# Changes to an antibody Fv against a Thiotrichaceae peroxiredoxin

The target was a peroxiredoxin from Thiotrichaceae: MTTHTSKNDDNPPKKRRWLRWLLEALVILAIIFGVRTWQQRGMLEGEAPDFERTVLSGEVIHLDDYRGKPVLLHFWASWCPMCELEQSSITGIANDWKVITIAFQSGGTEEVQRYMERKGITEWVTVVDEDGSLANQYGIKGVPTSYVLDEEGMIRFREVGLTSGWGLRLRLWMADWLV

The starting Fv, numbered sequentially along each chain, was: VH: DVQLQESGPSLVKPSQTLSLTCSVTGDSINSGRWSWIRKFPGNRLEYMGYVISSGNTAYNPSLKSRISITRDTSKNQYYLDLNSVTTEDTATYYCANDDIGYWGQGTLVTVSA VL: DIVLTQSPATLSVTPGNSVSLSCRASQSVGLFLHWYQQKSHESPRLLIKYATTLESGIPSRFRGRGRGTRFRLSINSVETEDFGMYFCQQISEDTSTFGGGTKLEIK

The predicted pose of the binder on its target:
Amino acid sequence: MTTHTSKNDDNPPKKRRWLRWLLEALVILAIIFGVRTWQQRGMLEGEAPDFERTVLSGEVIHLDDYRGKPVLLHFWASWCPMCELEQSSITGIANDWKVITIAFQSGGTEEVQRYMERKGITEWVTVVDEDGSLANQYGIKGVPTSYVLDEEGMIRFREVGLTSGWGLRLRLWMADWLV
Amino acid sequence: DVQLQESGPSLVKPSQTLSLTCSVTGDSINSGRWSWIRKFPGNRLEYMGYVISSGNTAYNPSLKSRISITRDTSKNQYYLDLNSVTTEDTATYYCANDDIGYWGQGTLVTVSA
Amino acid sequence: DIVLTQSPATLSVTPGNSVSLSCRASQSVGLFLHWYQQKSHESPRLLIKYATTLESGIPSRFRGRGRGTRFRLSINSVETEDFGMYFCQQISEDTSTFGGGTKLEIK
Repeated sequence: MTTHTSKNDDNPPKKRRWLRWLLEALVILAIIFGVRTWQQRGMLEGEAPDFERTVLSGEVIHLDDYRGKPVLLHFWASWCPMCELEQSSITGIANDWKVITIAFQSGGTEEVQRYMERKGITEWVTVVDEDGSLANQYGIKGVPTSYVLDEEGMIRFREVGLTSGWGLRLRLWMADWLV
Repeated sequence: DVQLQESGPSLVKPSQTLSLTCSVTGDSINSGRWSWIRKFPGNRLEYMGYVISSGNTAYNPSLKSRISITRDTSKNQYYLDLNSVTTEDTATYYCANDDIGYWGQGTLVTVSA
Repeated sequence: DIVLTQSPATLSVTPGNSVSLSCRASQSVGLFLHWYQQKSHESPRLLIKYATTLESGIPSRFRGRGRGTRFRLSINSVETEDFGMYFCQQISEDTSTFGGGTKLEIK
């Protein structure tokens, strides 16, 4: 007596669907990482070049003096719409972390200060990079661009373009932990 | 307070070059993004292009072969040159600061034989 | 090029009523969209920047909403000074584009 085993899965097993979801997620993550790697090509790696610059407050700073805690280096410009969208996020991060912003090719000290007053970001620690020489030293191709430095001054993360405040905070936290 | 003022001829003959000047007061053009926009009869706006503090420019692809935007930071002015104009270039031309969304009052330029 | 389609082309309204204007982009522009008002014989005036942020000095009856490809400008309780042209502008590319405009006129 032959029995027809017609155990058709009218619904696929949840395990098989769950594995397909996992595979799809992994593919999406791989694409995301691939795109990020492409966007970051040509950016500076390793130890961040030191610089000595007078910030808008009149203080002279050395990047090497910021060792001991993670630092966010944020390159922006007064002509950059994406940079304006990030202003509130960067301001919030600066309350909890060391942040140095670099005003890329946005005029001299007076022009940058006037822009920052107009936008309500005068509390930022800001270096004026009128000719773009500091940005060039860091391999900057466009703005906004951020470098997350660890406590030893090593570049741990490089972000080109608009980046969420939570994403930057996570990177700073990771740089603090991954010593 | 920032003011932008367009100046130049109001009548240009076909095939000639349209040249306009934007005079800026109250802020320096050595910072920000400085643009030209035109409004055709029938209320259609067209973004023509901009110049930034480095002197770099970007142009609307439809105008790329005929347009030039330049600046003179010592006079705090920037300029539009549009070559080989036709009657279809008749419009009100505005200069604007993209950073603060402030526009000049506009100047009507008519292209007519 | 990113094409912005504004609708309706003309909107007639009695003062005191509320209206909503639409702007649709042919591809995503994220939050990079501005709204302008232009009255007769005046230059355009920035109302809303980055889709939702009210420009300083603009009455709170104006509100922007949307992200990506679909955007709306709402005006609560239209006043007589609100009549005129309204334009959306995308700023997500190096050179921007404008919508065709919506004329807000008295009914």

All structures and binding outcomes described here were predicted by computer, and none was measured.

## Heavy-chain S54P + I100W

Heavy-chain S54P + I100W gave higher predicted affinity than the starting Fv, and this mutant became the current lead. In CDR-H3, the isoleucine had rested against target R118, whereas the larger tryptophan lay against target S78 and Y115. In CDR-H2, proline packed against target Q105, which serine had only grazed.

Heavy-chain S53 lost its hydrogen bond to the target Q105 backbone, and heavy-chain D99 lost both its packing on target Y115 and an unfavorable approach to target E84. The broad indole may have filled the space between the target's loop and helix better, but neither change was tested alone.

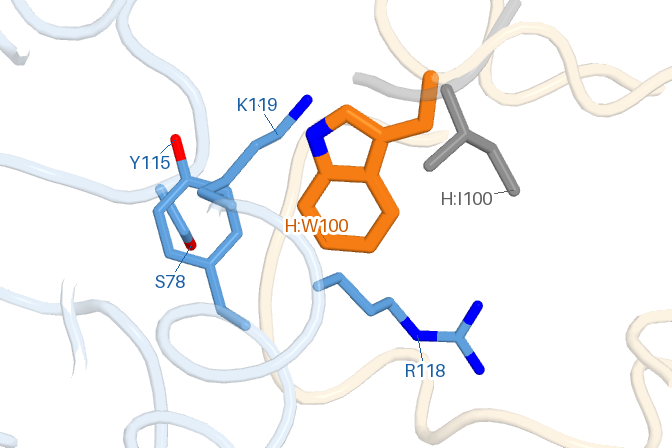
Heavy-chain I100W is shown with the old side chain in gray, the new one in orange, and target S78, Y115, R118 and K119 in blue. Each close-up shows one of several predicted models, with close polar atoms joined by dashes; only those that persist from model to model count as bonds in the text.

## Heavy-chain D27E + S31Y

With heavy-chain D27E + S31Y, predicted affinity was far lower than the current lead's. Heavy-chain D27 had formed salt bridges with target R114 and R118. Heavy-chain S31 had hydrogen-bonded to target S78 and the S106 backbone while packing against E111. The mutant could not be placed reliably, so its contacts were unknown. Glutamate preserved the charge, which made tyrosine's bulk in a close-fitting polar site the likelier problem, though that remained an inference.

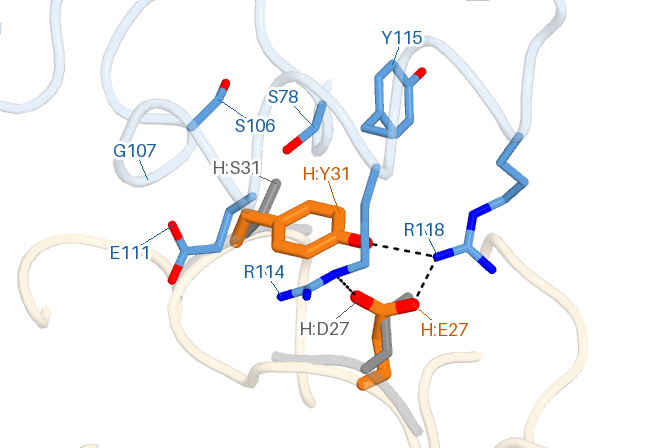
Heavy-chain D27E + S31Y is shown near target S78, S106, E111, R114 and R118.

## Heavy-chain D99E + light-chain L31F

Pairing heavy-chain D99E with light-chain L31F lowered predicted affinity, and neither was kept. The aspartate had only brushed target W79 and P81. The longer glutamate packed against P81 but brought its negative charge close to target E84, a plausible source of repulsion. Light-chain position 31 made no persistent contact as either leucine or phenylalanine.

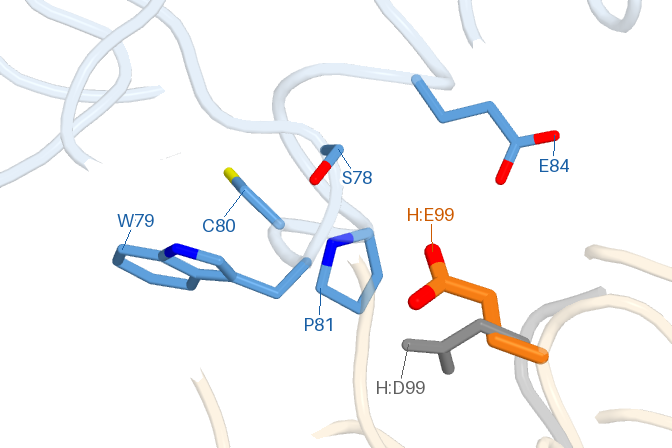
Heavy-chain D99E is shown beside target W79, P81 and E84.

## Heavy-chain D99S + light-chain G30I

Predicted affinity rose with heavy-chain D99S + light-chain G30I, and both were carried forward. The serine gave up the aspartate's faint contacts, and the isoleucine, like the glycine before it, had no stable hold on the target. Nearby, light-chain F32 gained packing against target L162. Removing an acid near target E84 or adjusting CDR-L1 may have helped, but the changed residues' own contacts did not explain the gain.

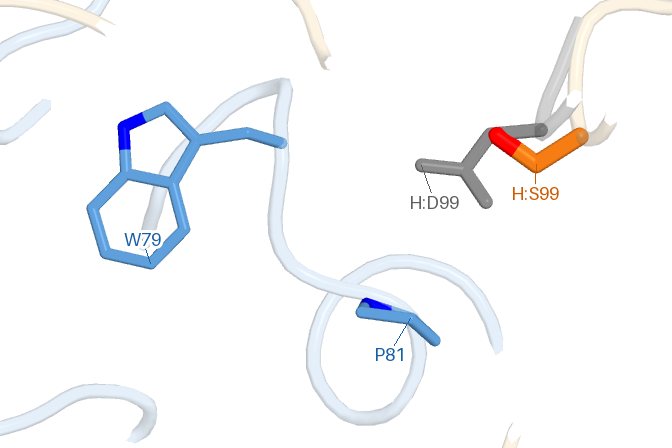
Heavy-chain D99S is shown with target W79 and P81.

## Heavy-chain P54S + W100Y + light-chain S92L

The mutant carrying heavy-chain P54S + W100Y + light-chain S92L had lower predicted affinity and was set aside. In the current lead, the tryptophan lay against target S78, Y115 and R118. Tyrosine kept Y115 and R118 and reached K119, but left S78. The restored serine only grazed target Q105, where proline had packed, and light-chain position 92 remained without a lasting contact.

Heavy-chain G26 and S53 gained hydrogen bonds, while light-chain I91 came off target P81. Poorer packing around target S78 and P81 may have outweighed the new bonds.

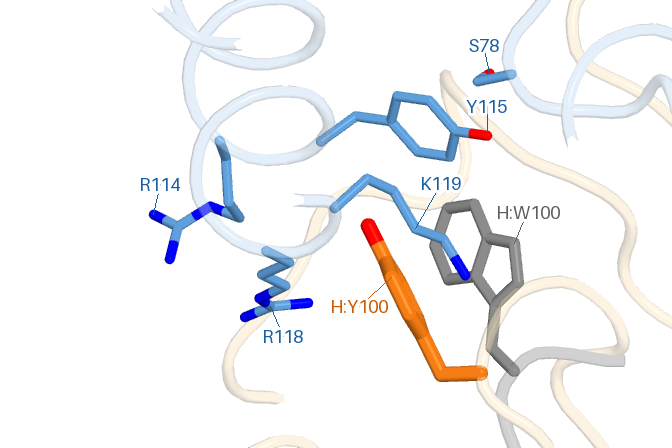
Heavy-chain W100Y is shown among target S78, Y115, R118 and K119.

## Heavy-chain N56Q + light-chain F32L + I91L

Heavy-chain N56Q + light-chain F32L + I91L raised predicted affinity and became the current lead. Light-chain L32 kept the phenylalanine's contacts with target P81, M82 and L85 but released L162, which light-chain I30 took up. Light-chain L91 sat on target P81 as isoleucine had, and the longer heavy-chain Q56 just reached target Q105.

Heavy-chain W100 also gained a hydrogen bond to the target S78 backbone. Light-chain K49 lost its salt bridge to target E84, and light-chain Y50 its hydrogen bond to the target P81 backbone. Aliphatic side chains may have shared this hydrophobic patch more comfortably, although no single change could be credited.

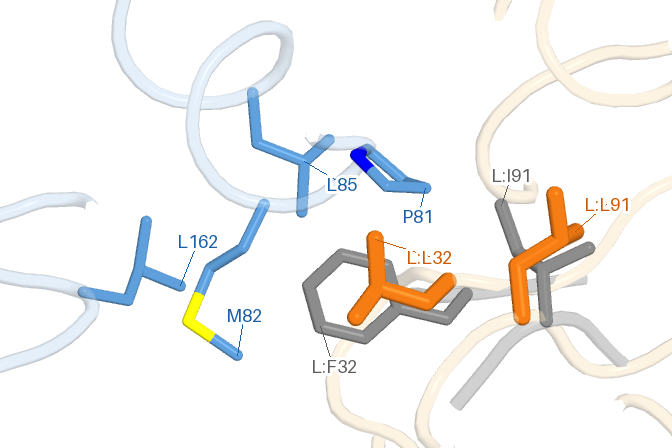
Light-chain F32L + I91L is shown against target P81, M82, L85 and L162.

## Heavy-chain G32L + I52D

Predicted affinity fell sharply with heavy-chain G32L + I52D. The glycine's backbone had hydrogen-bonded to target S78. Leucine instead packed against target S78 and Y115, and heavy-chain W100 lost its hold on S78, suggesting competition for the same space. The aspartate abandoned the isoleucine's packing on target W79, an aromatic surface poorly suited to a carboxylate. New contacts from heavy-chain S53 and P54 did not compensate, and the current lead stood.

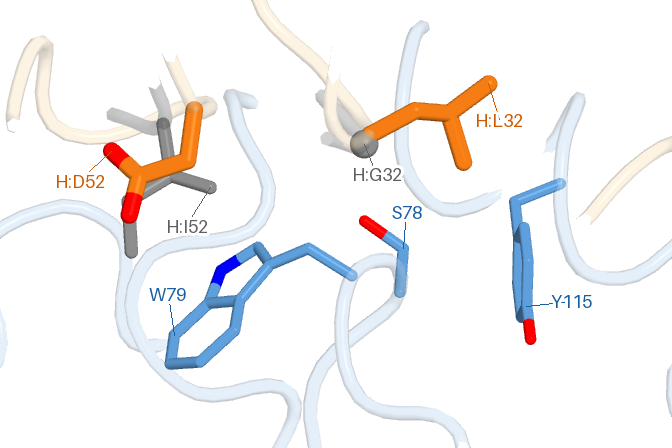
Heavy-chain G32L + I52D is shown with target S78, W79 and Y115.

## Heavy-chain P54S + W100E + light-chain T52S

Heavy-chain P54S + W100E + light-chain T52S left predicted affinity about unchanged and was not adopted. Glutamate surrendered the tryptophan's packing and hydrogen bond and came near target E84, but formed a salt bridge with target K119. Light-chain K49 regained its own bridge to E84.

Heavy-chain S54 packed against target Q105, which the proline by then only skimmed, and heavy-chain S53 engaged target Q105 and S106. Light-chain position 52 had no stable contact either way. These gains apparently offset the loss of the indole, so an aromatic residue was not the only workable choice.

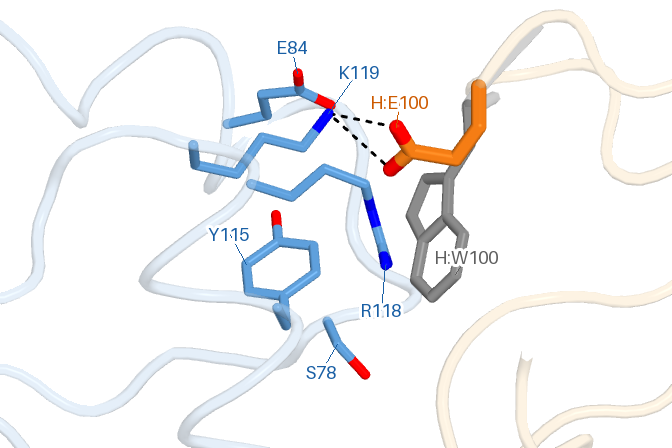
Heavy-chain W100E is shown near target S78, E84, Y115, R118 and K119.

## Heavy-chain I52P + light-chain L31S

Combining heavy-chain I52P with light-chain L31S gave much lower predicted affinity, and both were discarded. The proline still packed against target W79 and the serine against target L85, so direct contacts explained little. Heavy-chain Y102 gained a hydrogen bond to target R118, but heavy-chain N30 lost its backbone-to-backbone bond with target G107. Proline may have distorted CDR-H2 and, through it, the adjacent CDR-H1.

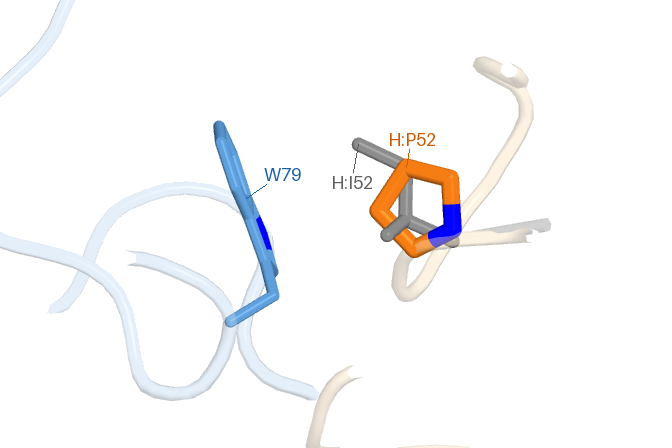
Heavy-chain I52P is shown next to target W79.

## Heavy-chain G32W + light-chain L31K

For heavy-chain G32W + light-chain L31K, predicted affinity was far below the current lead's. The new tryptophan retained the backbone hydrogen bond to target S78 and spread over Y115, R118 and K119. Heavy-chain W100 meanwhile lost target S78 and picked up K119, as though pushed aside. The lysine made only glancing contact with target L85, where leucine had offered a hydrophobic match. Either effect could have contributed.

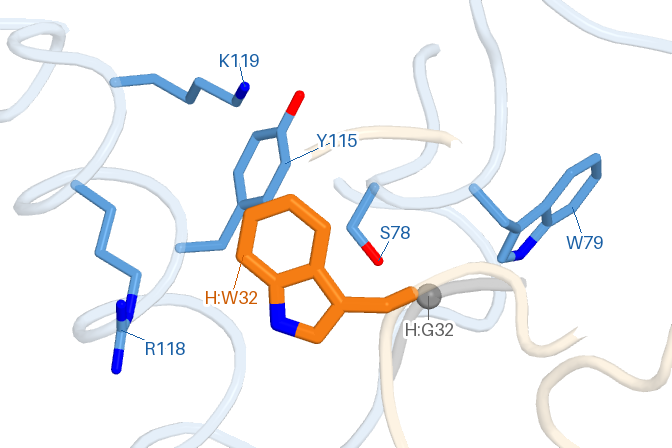
Heavy-chain G32W is shown among target S78, Y115, R118 and K119.

## Heavy-chain G32F + S99R

Heavy-chain G32F + S99R lowered predicted affinity greatly and was dropped. The glycine had bonded to target S78 through its backbone, and the serine had lightly touched target P81 and E84. No dependable structure emerged for the mutant complex, so crowding by the much larger side chains was only a plausible guess.

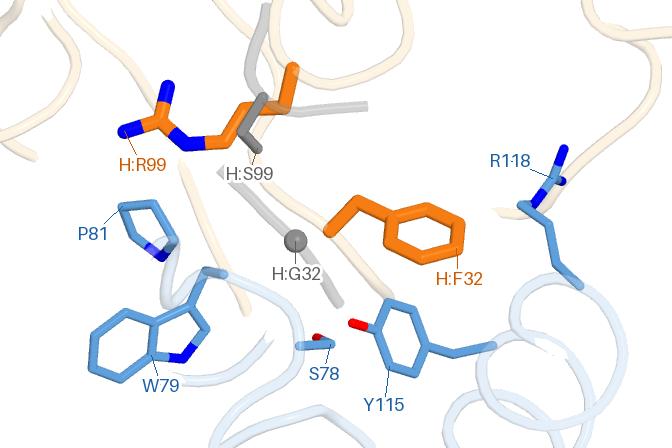
Heavy-chain G32F + S99R is shown with target S78, W79, P81, Y115 and R118.

## Heavy-chain G32E + P54V

With heavy-chain G32E + P54V, predicted affinity was lower, leaving the current lead in place. Glutamate kept the backbone bond to target S78 and added packing on Y115, while valine contacted target Q105 more fully than proline had. Once again, heavy-chain W100 left target S78 and touched K119. That pattern suggested that heavy-chain position 32 had little room for a side chain, whether charged or hydrophobic.

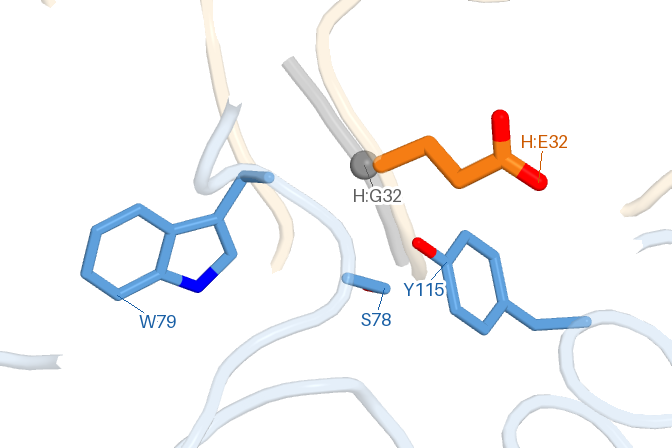
Heavy-chain G32E is shown beside target S78, W79 and Y115.

## Heavy-chain W100V + light-chain L32V

Predicted affinity was far lower after heavy-chain W100V + light-chain L32V, and neither was retained. Of the tryptophan's target partners, heavy-chain V100 kept only R118. Light-chain V32 kept target M82 but no longer packed against P81 or L85. The short, branched side chains probably left both sites underfilled, and valine could not form a compensating salt bridge as glutamate had. A new hydrogen bond from heavy-chain S99 to the target S78 backbone did not rescue the mutant, nor did the restored bridge from light-chain K49 to target E84.

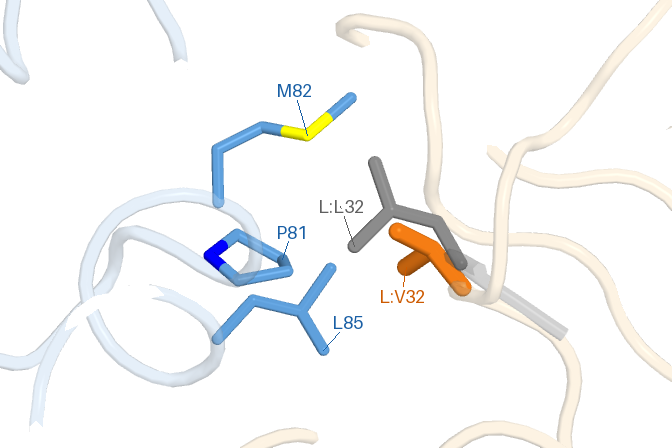
Light-chain L32V is shown against target P81, M82 and L85.

## Heavy-chain S53G + light-chain S92R

Heavy-chain S53G + light-chain S92R produced higher predicted affinity and became the current lead. The glycine lost the serine's slight contact with target Q105, and light-chain position 92 had no persistent partner before or after. Heavy-chain Q56 gained a hydrogen bond to target Q105, while heavy-chain N30 lost one to target E130. Glycine may have let CDR-H2 settle differently, but an indirect contribution from the arginine could not be excluded.

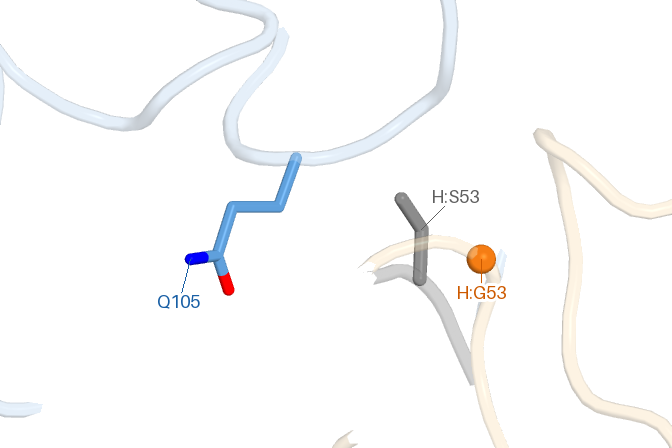
Heavy-chain S53G is shown near target Q105.

## The final design

The best design carried heavy-chain S53G + S54P + N56Q + D99S + I100W and light-chain G30I + F32L + I91L + S92R. Its predicted affinity was far higher than the starting Fv's, and its interface was modelled with confidence.

Its sequence was: VH: DVQLQESGPSLVKPSQTLSLTCSVTGDSINSGRWSWIRKFPGNRLEYMGYVIGPGQTAYNPSLKSRISITRDTSKNQYYLDLNSVTTEDTATYYCANDSWGYWGQGTLVTVSA VL: DIVLTQSPATLSVTPGNSVSLSCRASQSVILLLHWYQQKSHESPRLLIKYATTLESGIPSRFRGRGRGTRFRLSINSVETEDFGMYFCQQLREDTSTFGGGTKLEIK

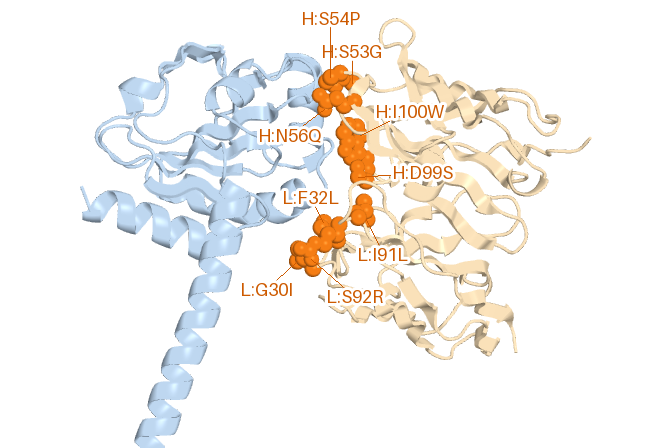
The whole final complex is shown with the target in pale blue, the Fv in pale orange, and the side chains that differ from the start as orange spheres.

## What this target wanted from a binder

The predictions favored keeping the original polar CDR-H1. Heavy-chain D27 paired with target R114 and R118, while heavy-chain S28, N30, S31 and G32 supplied hydrogen bonds across target E111, G107, S106 and S78. Beside them, the favored arrangement had heavy-chain W100 spanning target S78, Y115 and R118, with a small, neutral residue at heavy-chain 99. Glutamate at heavy-chain 100 was tolerated in one combination. In CDR-H2, heavy-chain I52 covered target W79, and heavy-chain P54 and Q56 met target Q105.

The target's hydrophobic P81, M82, L85 and L162 were best served by leucine or isoleucine at light-chain 30, 31, 32 and 91, with light-chain Y50 adding packing and a hydrogen bond to target E84.

The predictions disfavored mutants that enlarged heavy-chain S31 or G32, put aspartate or proline at heavy-chain 52, or placed long charged residues at heavy-chain 99. They also disfavored those with polar residues at light-chain 31, or with valine at heavy-chain 100 and light-chain 32. Since every mutant combined changes, these preferences were inferences, and the most consistently supported was to leave heavy-chain 32 as glycine.